# Mutating an antibody Fv against the ubiquitin-like domain of ubiquilin

The target is the ubiquitin-like domain of *Dictyostelium discoideum* ubiquilin: VKINIKSSTDNKFDVDVELGITVADFKKVIATKCSIPADQQRIIYSGRILKDHQTLDEIKIQDGHTVHLVKGAAPP

The starting Fv, numbered sequentially along each chain: VH: QVQLVQSGAEVKKPGASVKVSCKAFGYISTNSDTHWVRQAPGQGLEWVGWIYPKSGKTRYAQKFQGRVTMTRDTSISTAYMELSRLRSDDTAVYYCAREDFDVIPYDYSWGQGTMVTVSS VL: DIQMTQSPSSVSASVGDRVTIACQASQYYGDFVNWYQQRPGKAPQLLIYAASNLQSGVPSRFSGSGSGTDFTLTINSLQPEDFATYYCQQEGDYYLTFGGGTKLEIK

Here is the predicted structure of the unmutated complex.
Amino acid sequence: VKINIKSSTDNKFDVDVELGITVADFKKVIATKCSIPADQQRIIYSGRILKDHQTLDEIKIQDGHTVHLVKGAAPP
Amino acid sequence: QVQLVQSGAEVKKPGASVKVSCKAFGYISTNSDTHWVRQAPGQGLEWVGWIYPKSGKTRYAQKFQGRVTMTRDTSISTAYMELSRLRSDDTAVYYCAREDFDVIPYDYSWGQGTMVTVSS
Amino acid sequence: DIQMTQSPSSVSASVGDRVTIACQASQYYGDFVNWYQQRPGKAPQLLIYAASNLQSGVPSRFSGSGSGTDFTLTINSLQPEDFATYYCQQEGDYYLTFGGGTKLEIK
């Protein structure tokens, strides 16, 4: 499915992903299309920070939905 | 809505292990993390780690890596934290806290705490 | 590690006073900072989530503000039940960081 990315530091773009993937893997796909490394990405959907171990299915994202991308510090 | 009940207080000697349980009652979502947070007497809150009960995946604070094991039994809605090779500075109240990803607004439910005393 | 520096470590105030507690993140990690109240012998209770949103059932005299790395909790017109310890907490995508706490005492 196609997910729209609104970045606070980059232009808007989209990625095409399967909803069964984890948020960790989703971040890796996003990193192929922007300057923010996966380990510095924070993804916000429906007012919540997405957790790396969740799947997109569990979060209930659907085709054409939008997530917000914020650059943060790398985890330790 | 969700209530967390923890096992009772424990007194242990240095070098022993302790296992604390955290049983959830009420509405229970599998889309949640169970965190463990400790508080030494007169001190602040310190995160120990989390377990995702749906998959059993865990993450531990670096300080506890190698000494802590978090497990769960989903059939009885119970999470466990086991801390080994106990030292006197592990004396603390250990809380479980459940972060429910399906609830808006964002919420944590906290257990009542389990006092673990490590003394020789 | 992301560190949350909370100040002051303690404050003495009277009923009816206004108190402001500060929390600074060592790095920007998003505006997902929570504030907790902890009474002696009790588990922490959530007051404010995502920097400024009041949790259900929390009195309106509590408010949160801030963005970036600087966050504040304000308590207007202190009540006797407000004398407790307060913690800020940065929410991460796979770990949590707490501030050192602020003990609010009766003057």

All structures and binding effects here are computed rather than measured, so however plausible, they remain predictions.

## The VH loops

Looking at VH Trp50→His in CDR-H2, the predicted effect on binding is unfavorable. Histidine offers a smaller, more polar ring, but neither this variant nor the starting design can be placed reliably on the target, so no contacts explain the result.

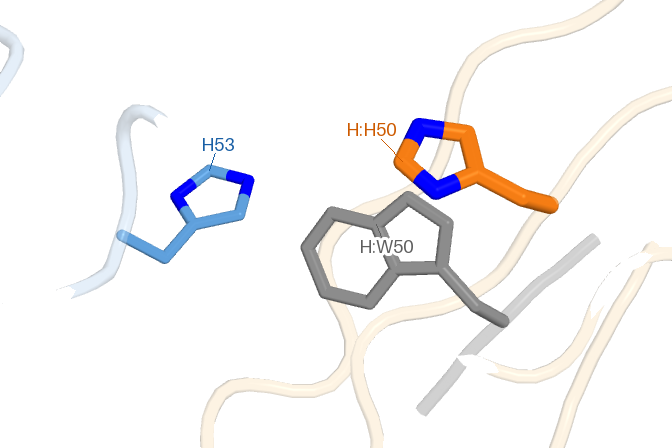
VH Trp50→His with target His53, showing the old side chain in gray, the new one in orange and the target in blue. In every panel, a dashed line is a polar contact in that particular model; some don't hold up in repeat predictions, and the text doesn't count them.

VH Tyr106→Trp in CDR-H3 is expected to make a poorer binder than the starting design. The ring grows and loses its hydroxyl, and the binding mode stays unresolved.

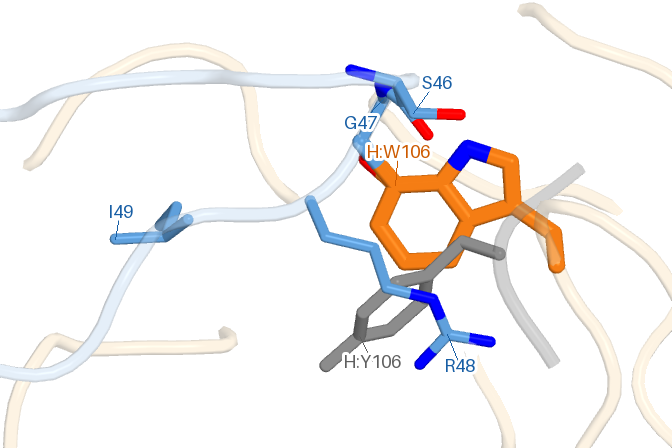
VH Tyr106→Trp with target Ser46, Gly47, Arg48 and Ile49, the old binder superimposed on the new pose.

Versus the starting design, VH Asp33→Asn with VH Pro105→Gly is predicted to bind worse. One removes a charge from CDR-H1 and the other should loosen CDR-H3, but their effects cannot be separated, and the placement is still uncertain.

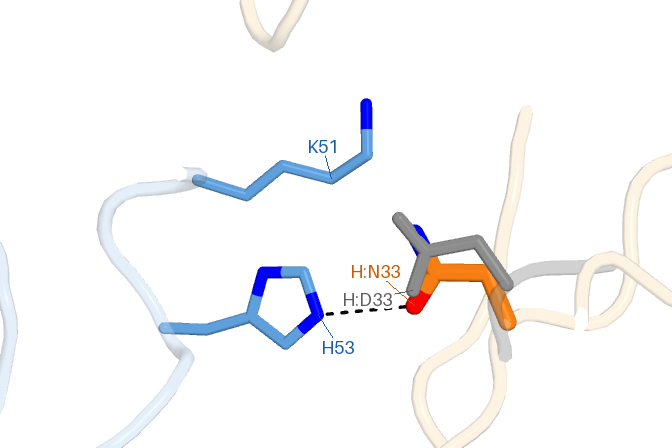
VH Asp33→Asn with target Lys51 and His53.

## CDR-H3 and the VL loops

As for VH Tyr106→Trp combined with VL Gln27→Leu in CDR-L1, modelled binding is looser. Both variants carrying VH Trp106 thus fall behind the start, though neither gives a trustworthy complex that would show why.

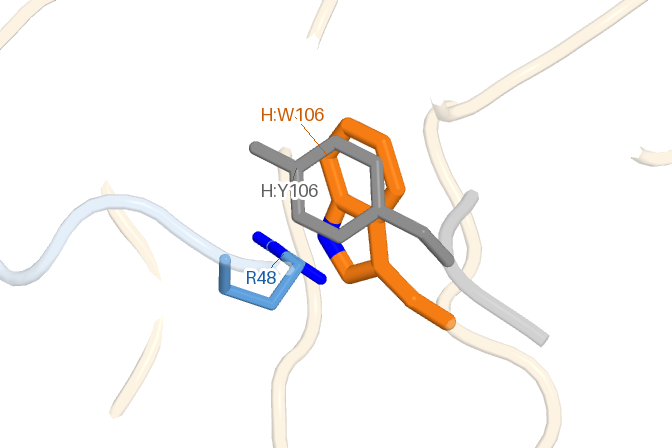
VH Tyr106→Trp with target Arg48, the old binder superimposed on the new pose.

For VL Glu91→Asn in CDR-L3, the computed verdict is unfavorable. An acid becomes a shorter, neutral amide, with no dependable contacts to interpret. The starting sequence remains the best design so far.

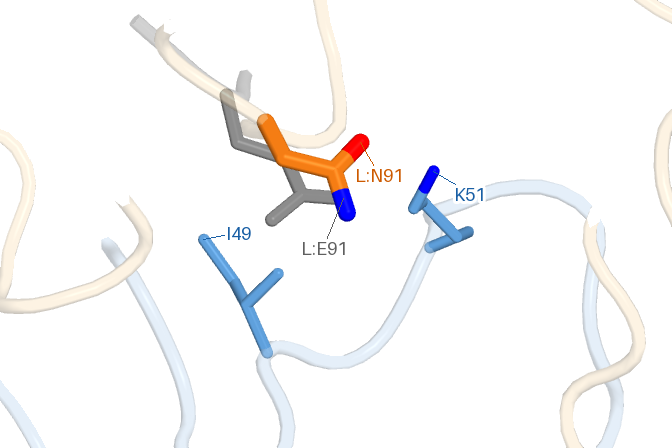
VL Glu91→Asn with target Ile49 and Lys51.

VL Gly30→Ser together with VL Tyr95→Trp gives a better predicted binder, and both mutations are carried forward. The Fv now takes a defined position, with VL Ser30 resting against target Arg42 and VL Trp95 making no consistent contact. Serine may help by adding a small contact surface and restraining CDR-L1, but neither mutation is tested alone, so the credit belongs to the pair.

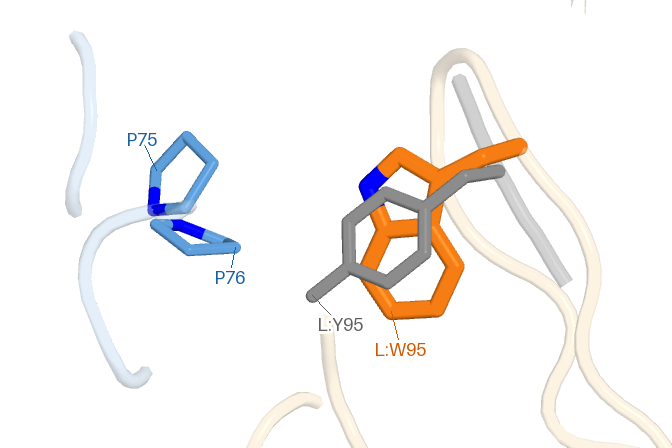
VL Tyr95→Trp with target Pro75 and Pro76.

## Around target His53

Versus this new best design so far, VH Asp33→Glu with VH Phe101→Glu is predicted to bind far worse. VH Asp33 hydrogen-bonds to target His53, and VH Phe101 lies against target Lys51 and Gln54. With the two glutamates, the complex is no longer well defined. A longer acid may spoil the hydrogen-bond geometry, and a charge may be a poor substitute for nonpolar packing, even beside a lysine.

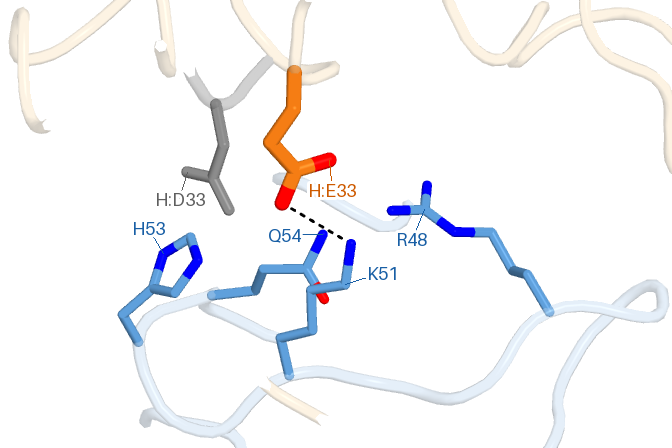
VH Asp33→Glu with target Arg48, Lys51, His53 and Gln54.

With VH Trp50→Asn, the Fv is expected to hold the target far more loosely. The indole sits against target His53, whereas the asparagine variant has no reliable placement. Histidine also fared worse here in the starting design, which suggests that the position needs tryptophan's broad surface.

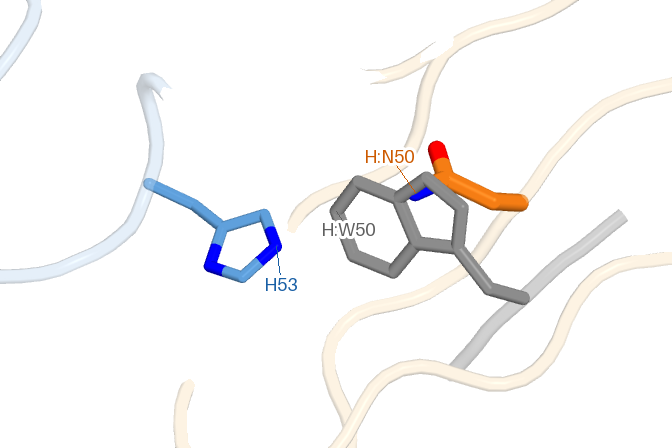
VH Trp50→Asn with target His53.

Looking at VH Tyr52→Lys plus VL Tyr94→Arg, the prediction is strongly unfavorable. VH Tyr52 contacts target His53 and Glu58 and hydrogen-bonds to the latter, while VL Tyr94 leans on target Pro75. Replacing both rings with flexible cations leaves the binding mode uncertain. Lost packing is a plausible cause, though either mutation could be responsible.

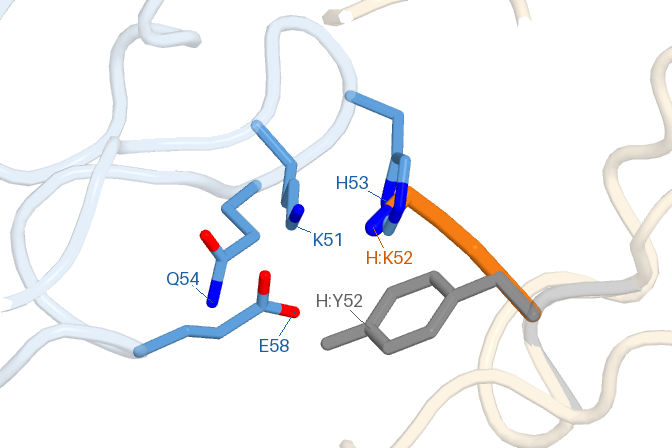
VH Tyr52→Lys with target Lys51, His53, Gln54 and Glu58, the variant superimposed on the earlier design's pose.

## CDR-H3 and the target surface from Ile44 to Gln54

VH Asp107→Pro is expected to make a poorer binder than the best design so far. The aspartate has no persistent target contact, yet the variant loses its defined placement. Direct contacts do not explain this, although proline might distort CDR-H3.

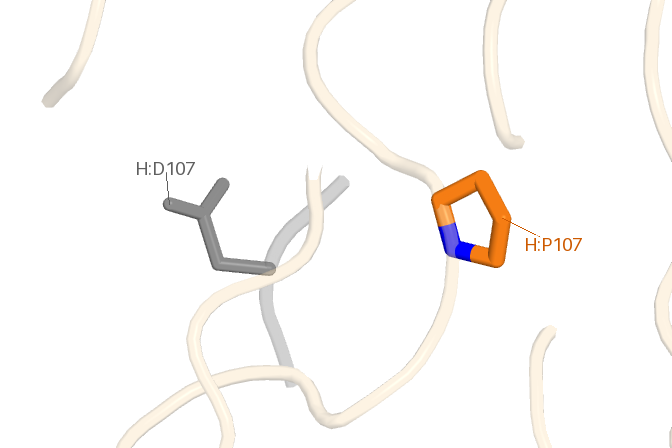
VH Asp107→Pro, the variant superimposed on the earlier design's pose, with no target residue near enough to draw.

Versus the best design so far, VL Phe32→Thr binds far worse in the prediction. This CDR-L1 phenylalanine covers target Ile44, Gly47, Arg48 and Ile49, a largely hydrophobic patch. The variant finds no convincing position, probably because threonine is too small and polar to cover that surface.

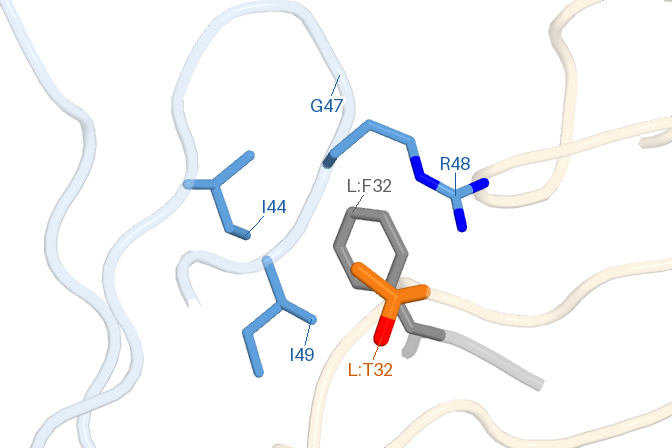
VL Phe32→Thr with target Ile44, Gly47, Arg48 and Ile49.

As for VH Glu99→Gly, computed binding is looser. The glutamate forms salt bridges with target Arg48 and Lys51, and without it the complex becomes uncertain. Glycine cannot pair with those charges and may also make CDR-H3 too mobile.

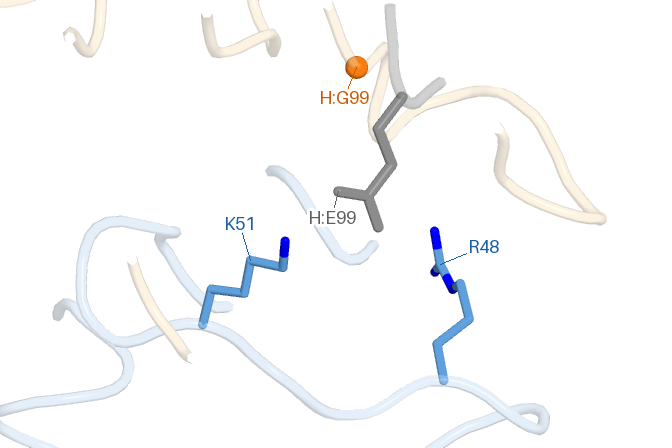
VH Glu99→Gly with target Arg48 and Lys51.

For VH Phe101→Leu, the predicted verdict is favorable, and the mutation is kept. Leucine meets target Lys51 and Gln54 just as phenylalanine did. Taken with the earlier glutamate variant, this suggests that the site suits a nonpolar side chain but needs no ring.

Shifts elsewhere may also contribute. Target Lys51 gains a salt bridge with VH Asp33 and packing from VL Asp93, and the VL Tyr29 backbone hydrogen-bonds to target Arg42. In exchange, VH Asn31 and VL Gly92 lose hydrogen bonds to the target, and VL Glu91 leaves target Ile49.

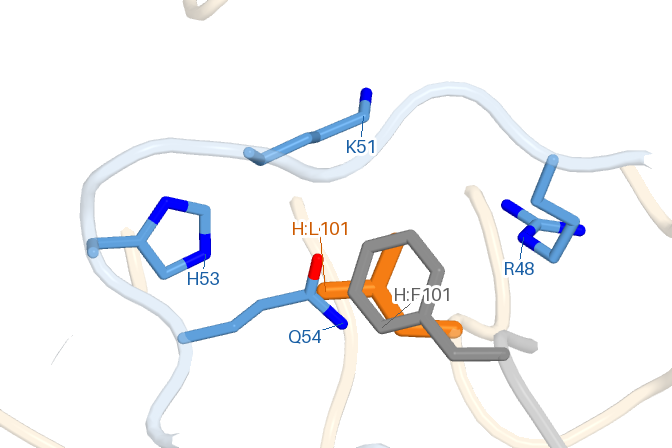
VH Phe101→Leu with target Arg48, Lys51, His53 and Gln54.

## Target Arg42, Asp52, Lys60 and the C-terminal tail

VH Thr34→Ile with VL Tyr94→Leu is predicted to be on par with the best design so far, and the pair is not kept. Neither side chain at VH position 34 engages the target steadily. Nor does VL Tyr94 in the current design, whereas leucine reaches target Asp52 and Pro75. VL Asp93 trades its contacts with target Lys51 and the Asp52 backbone for salt bridges to target Lys27 and Arg42, and VH Asp33 loses its salt bridge. The gains and losses may simply cancel.

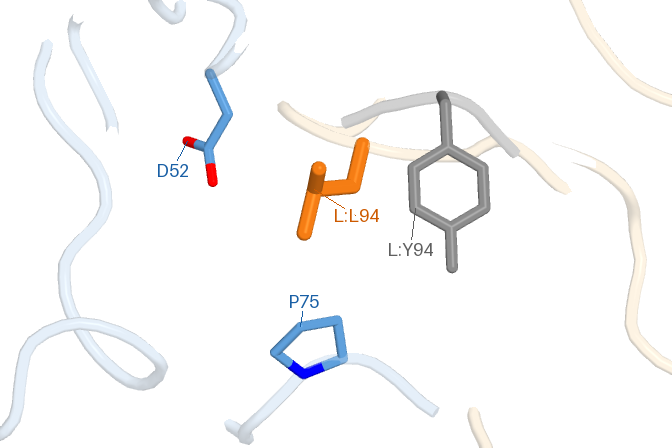
VL Tyr94→Leu with target Asp52 and Pro75.

Versus the best design so far, VH Asp102→Glu is modelled to bind worse. Aspartate only grazes target Glu58 and Lys60, and the longer glutamate holds no steady contact. Among other shifts, the bridge from VH Asp33 to target Lys51 disappears while one from VL Asp93 to target Lys27 forms. These mixed changes offer no clear explanation.

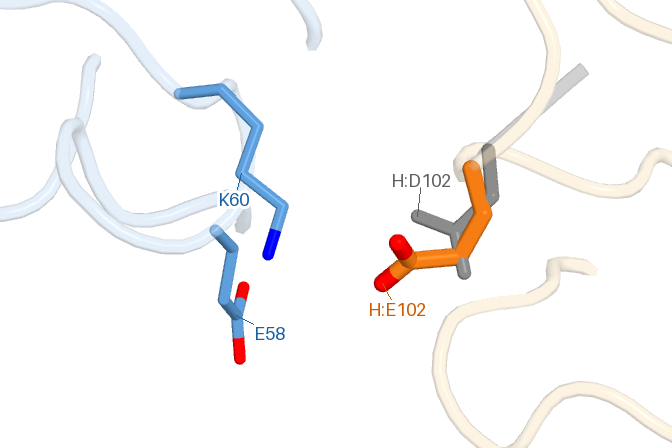
VH Asp102→Glu with target Glu58 and Lys60.

With VL Tyr29→Arg, expected binding is far looser. The tyrosine lies against target Arg42 and Pro75, and its backbone hydrogen-bonds to that arginine. The variant cannot be placed with confidence, plausibly because it removes the ring and brings two positive charges together.

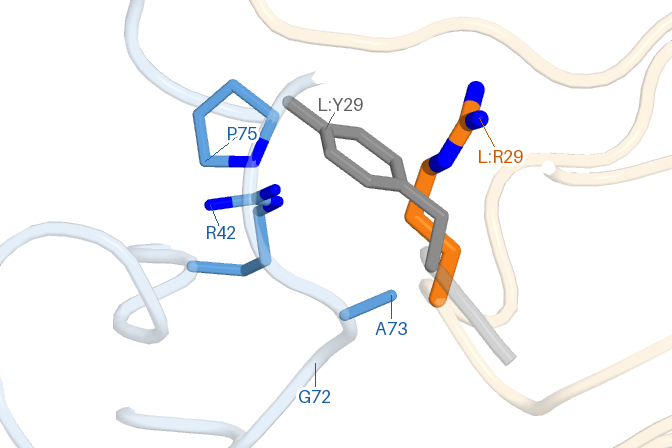
VL Tyr29→Arg with target Arg42, Gly72, Ala73 and Pro75.

Looking at VL Asp93→Pro, the predicted verdict is strongly favorable, and the mutation is kept. Aspartate touches target Lys51 and Asp52 and hydrogen-bonds to the latter's backbone, but this puts two negative charges close together. Proline instead nestles against target Arg42 and Ile49, with a backbone-to-backbone hydrogen bond to target Asp52. It probably relieves the repulsion while adding nonpolar contact and stiffening CDR-L3.

Around it, VL Tyr29 shifts its packing from target Arg42 to Ala73, VL Glu91 returns to target Ile49, and VL Tyr94 returns to target Pro75. The VH Asp33 salt bridge is lost, as is the contact between VL Asp1 and target Pro76.

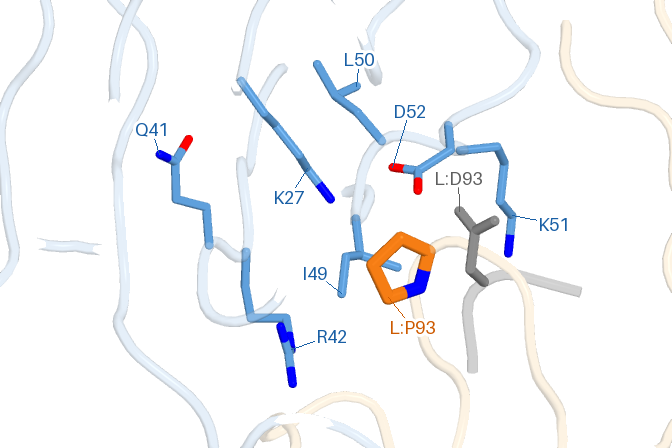
VL Asp93→Pro with nearby target residues, including Arg42, Ile49, Lys51 and Asp52.

## The whole interface

The best design overall carries VH Phe101→Leu, VL Gly30→Ser, VL Asp93→Pro and VL Tyr95→Trp. It has a confidently modelled interface and is predicted to bind far better than the start.

Its sequence is: VH: QVQLVQSGAEVKKPGASVKVSCKAFGYISTNSDTHWVRQAPGQGLEWVGWIYPKSGKTRYAQKFQGRVTMTRDTSISTAYMELSRLRSDDTAVYYCAREDLDVIPYDYSWGQGTMVTVSS VL: DIQMTQSPSSVSASVGDRVTIACQASQYYSDFVNWYQQRPGKAPQLLIYAASNLQSGVPSRFSGSGSGTDFTLTINSLQPEDFATYYCQQEGPYWLTFGGGTKLEIK

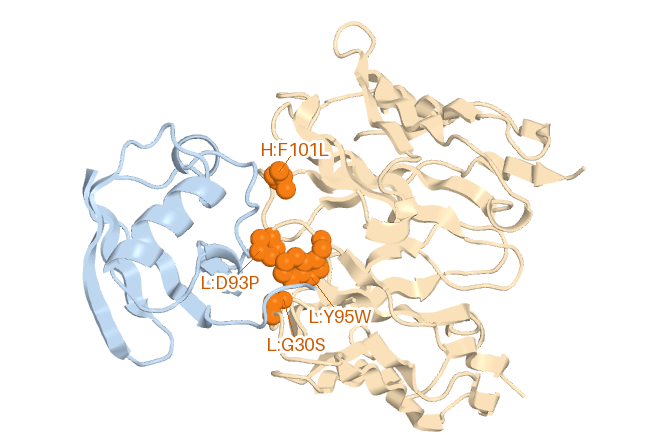
The final complex, with the target in pale blue, the binder in pale orange and side chains that differ from the start as orange spheres.

The predictions favor aromatic side chains at three sites: VL Phe32 over the target's Ile44 and Ile49 patch, VH Trp50 and Tyr52 around target His53, and VL Tyr29 between target Arg42 and the tail. In the final model, VL Tyr28, Tyr94 and Trp95 also line that tail, although the support for Trp95 comes only from its pairing with VL Ser30.

They also favor acids that face the target's basic residues. VH Glu99 pairs with target Arg48, VL Glu91 with target Lys51, and VH Asp102 with target Lys60. Compact nonpolar residues do best at two other positions: leucine at VH 101, against target Lys51 and Gln54, and proline at VL 93, beside target Asp52.

The predictions argue against shrinking VH Trp50 or VL Phe32 to smaller polar residues, replacing packing rings with charged side chains, removing the acid at VH 99, or putting proline at VH 107. They also suggest keeping like charges away from target Arg42 and Asp52.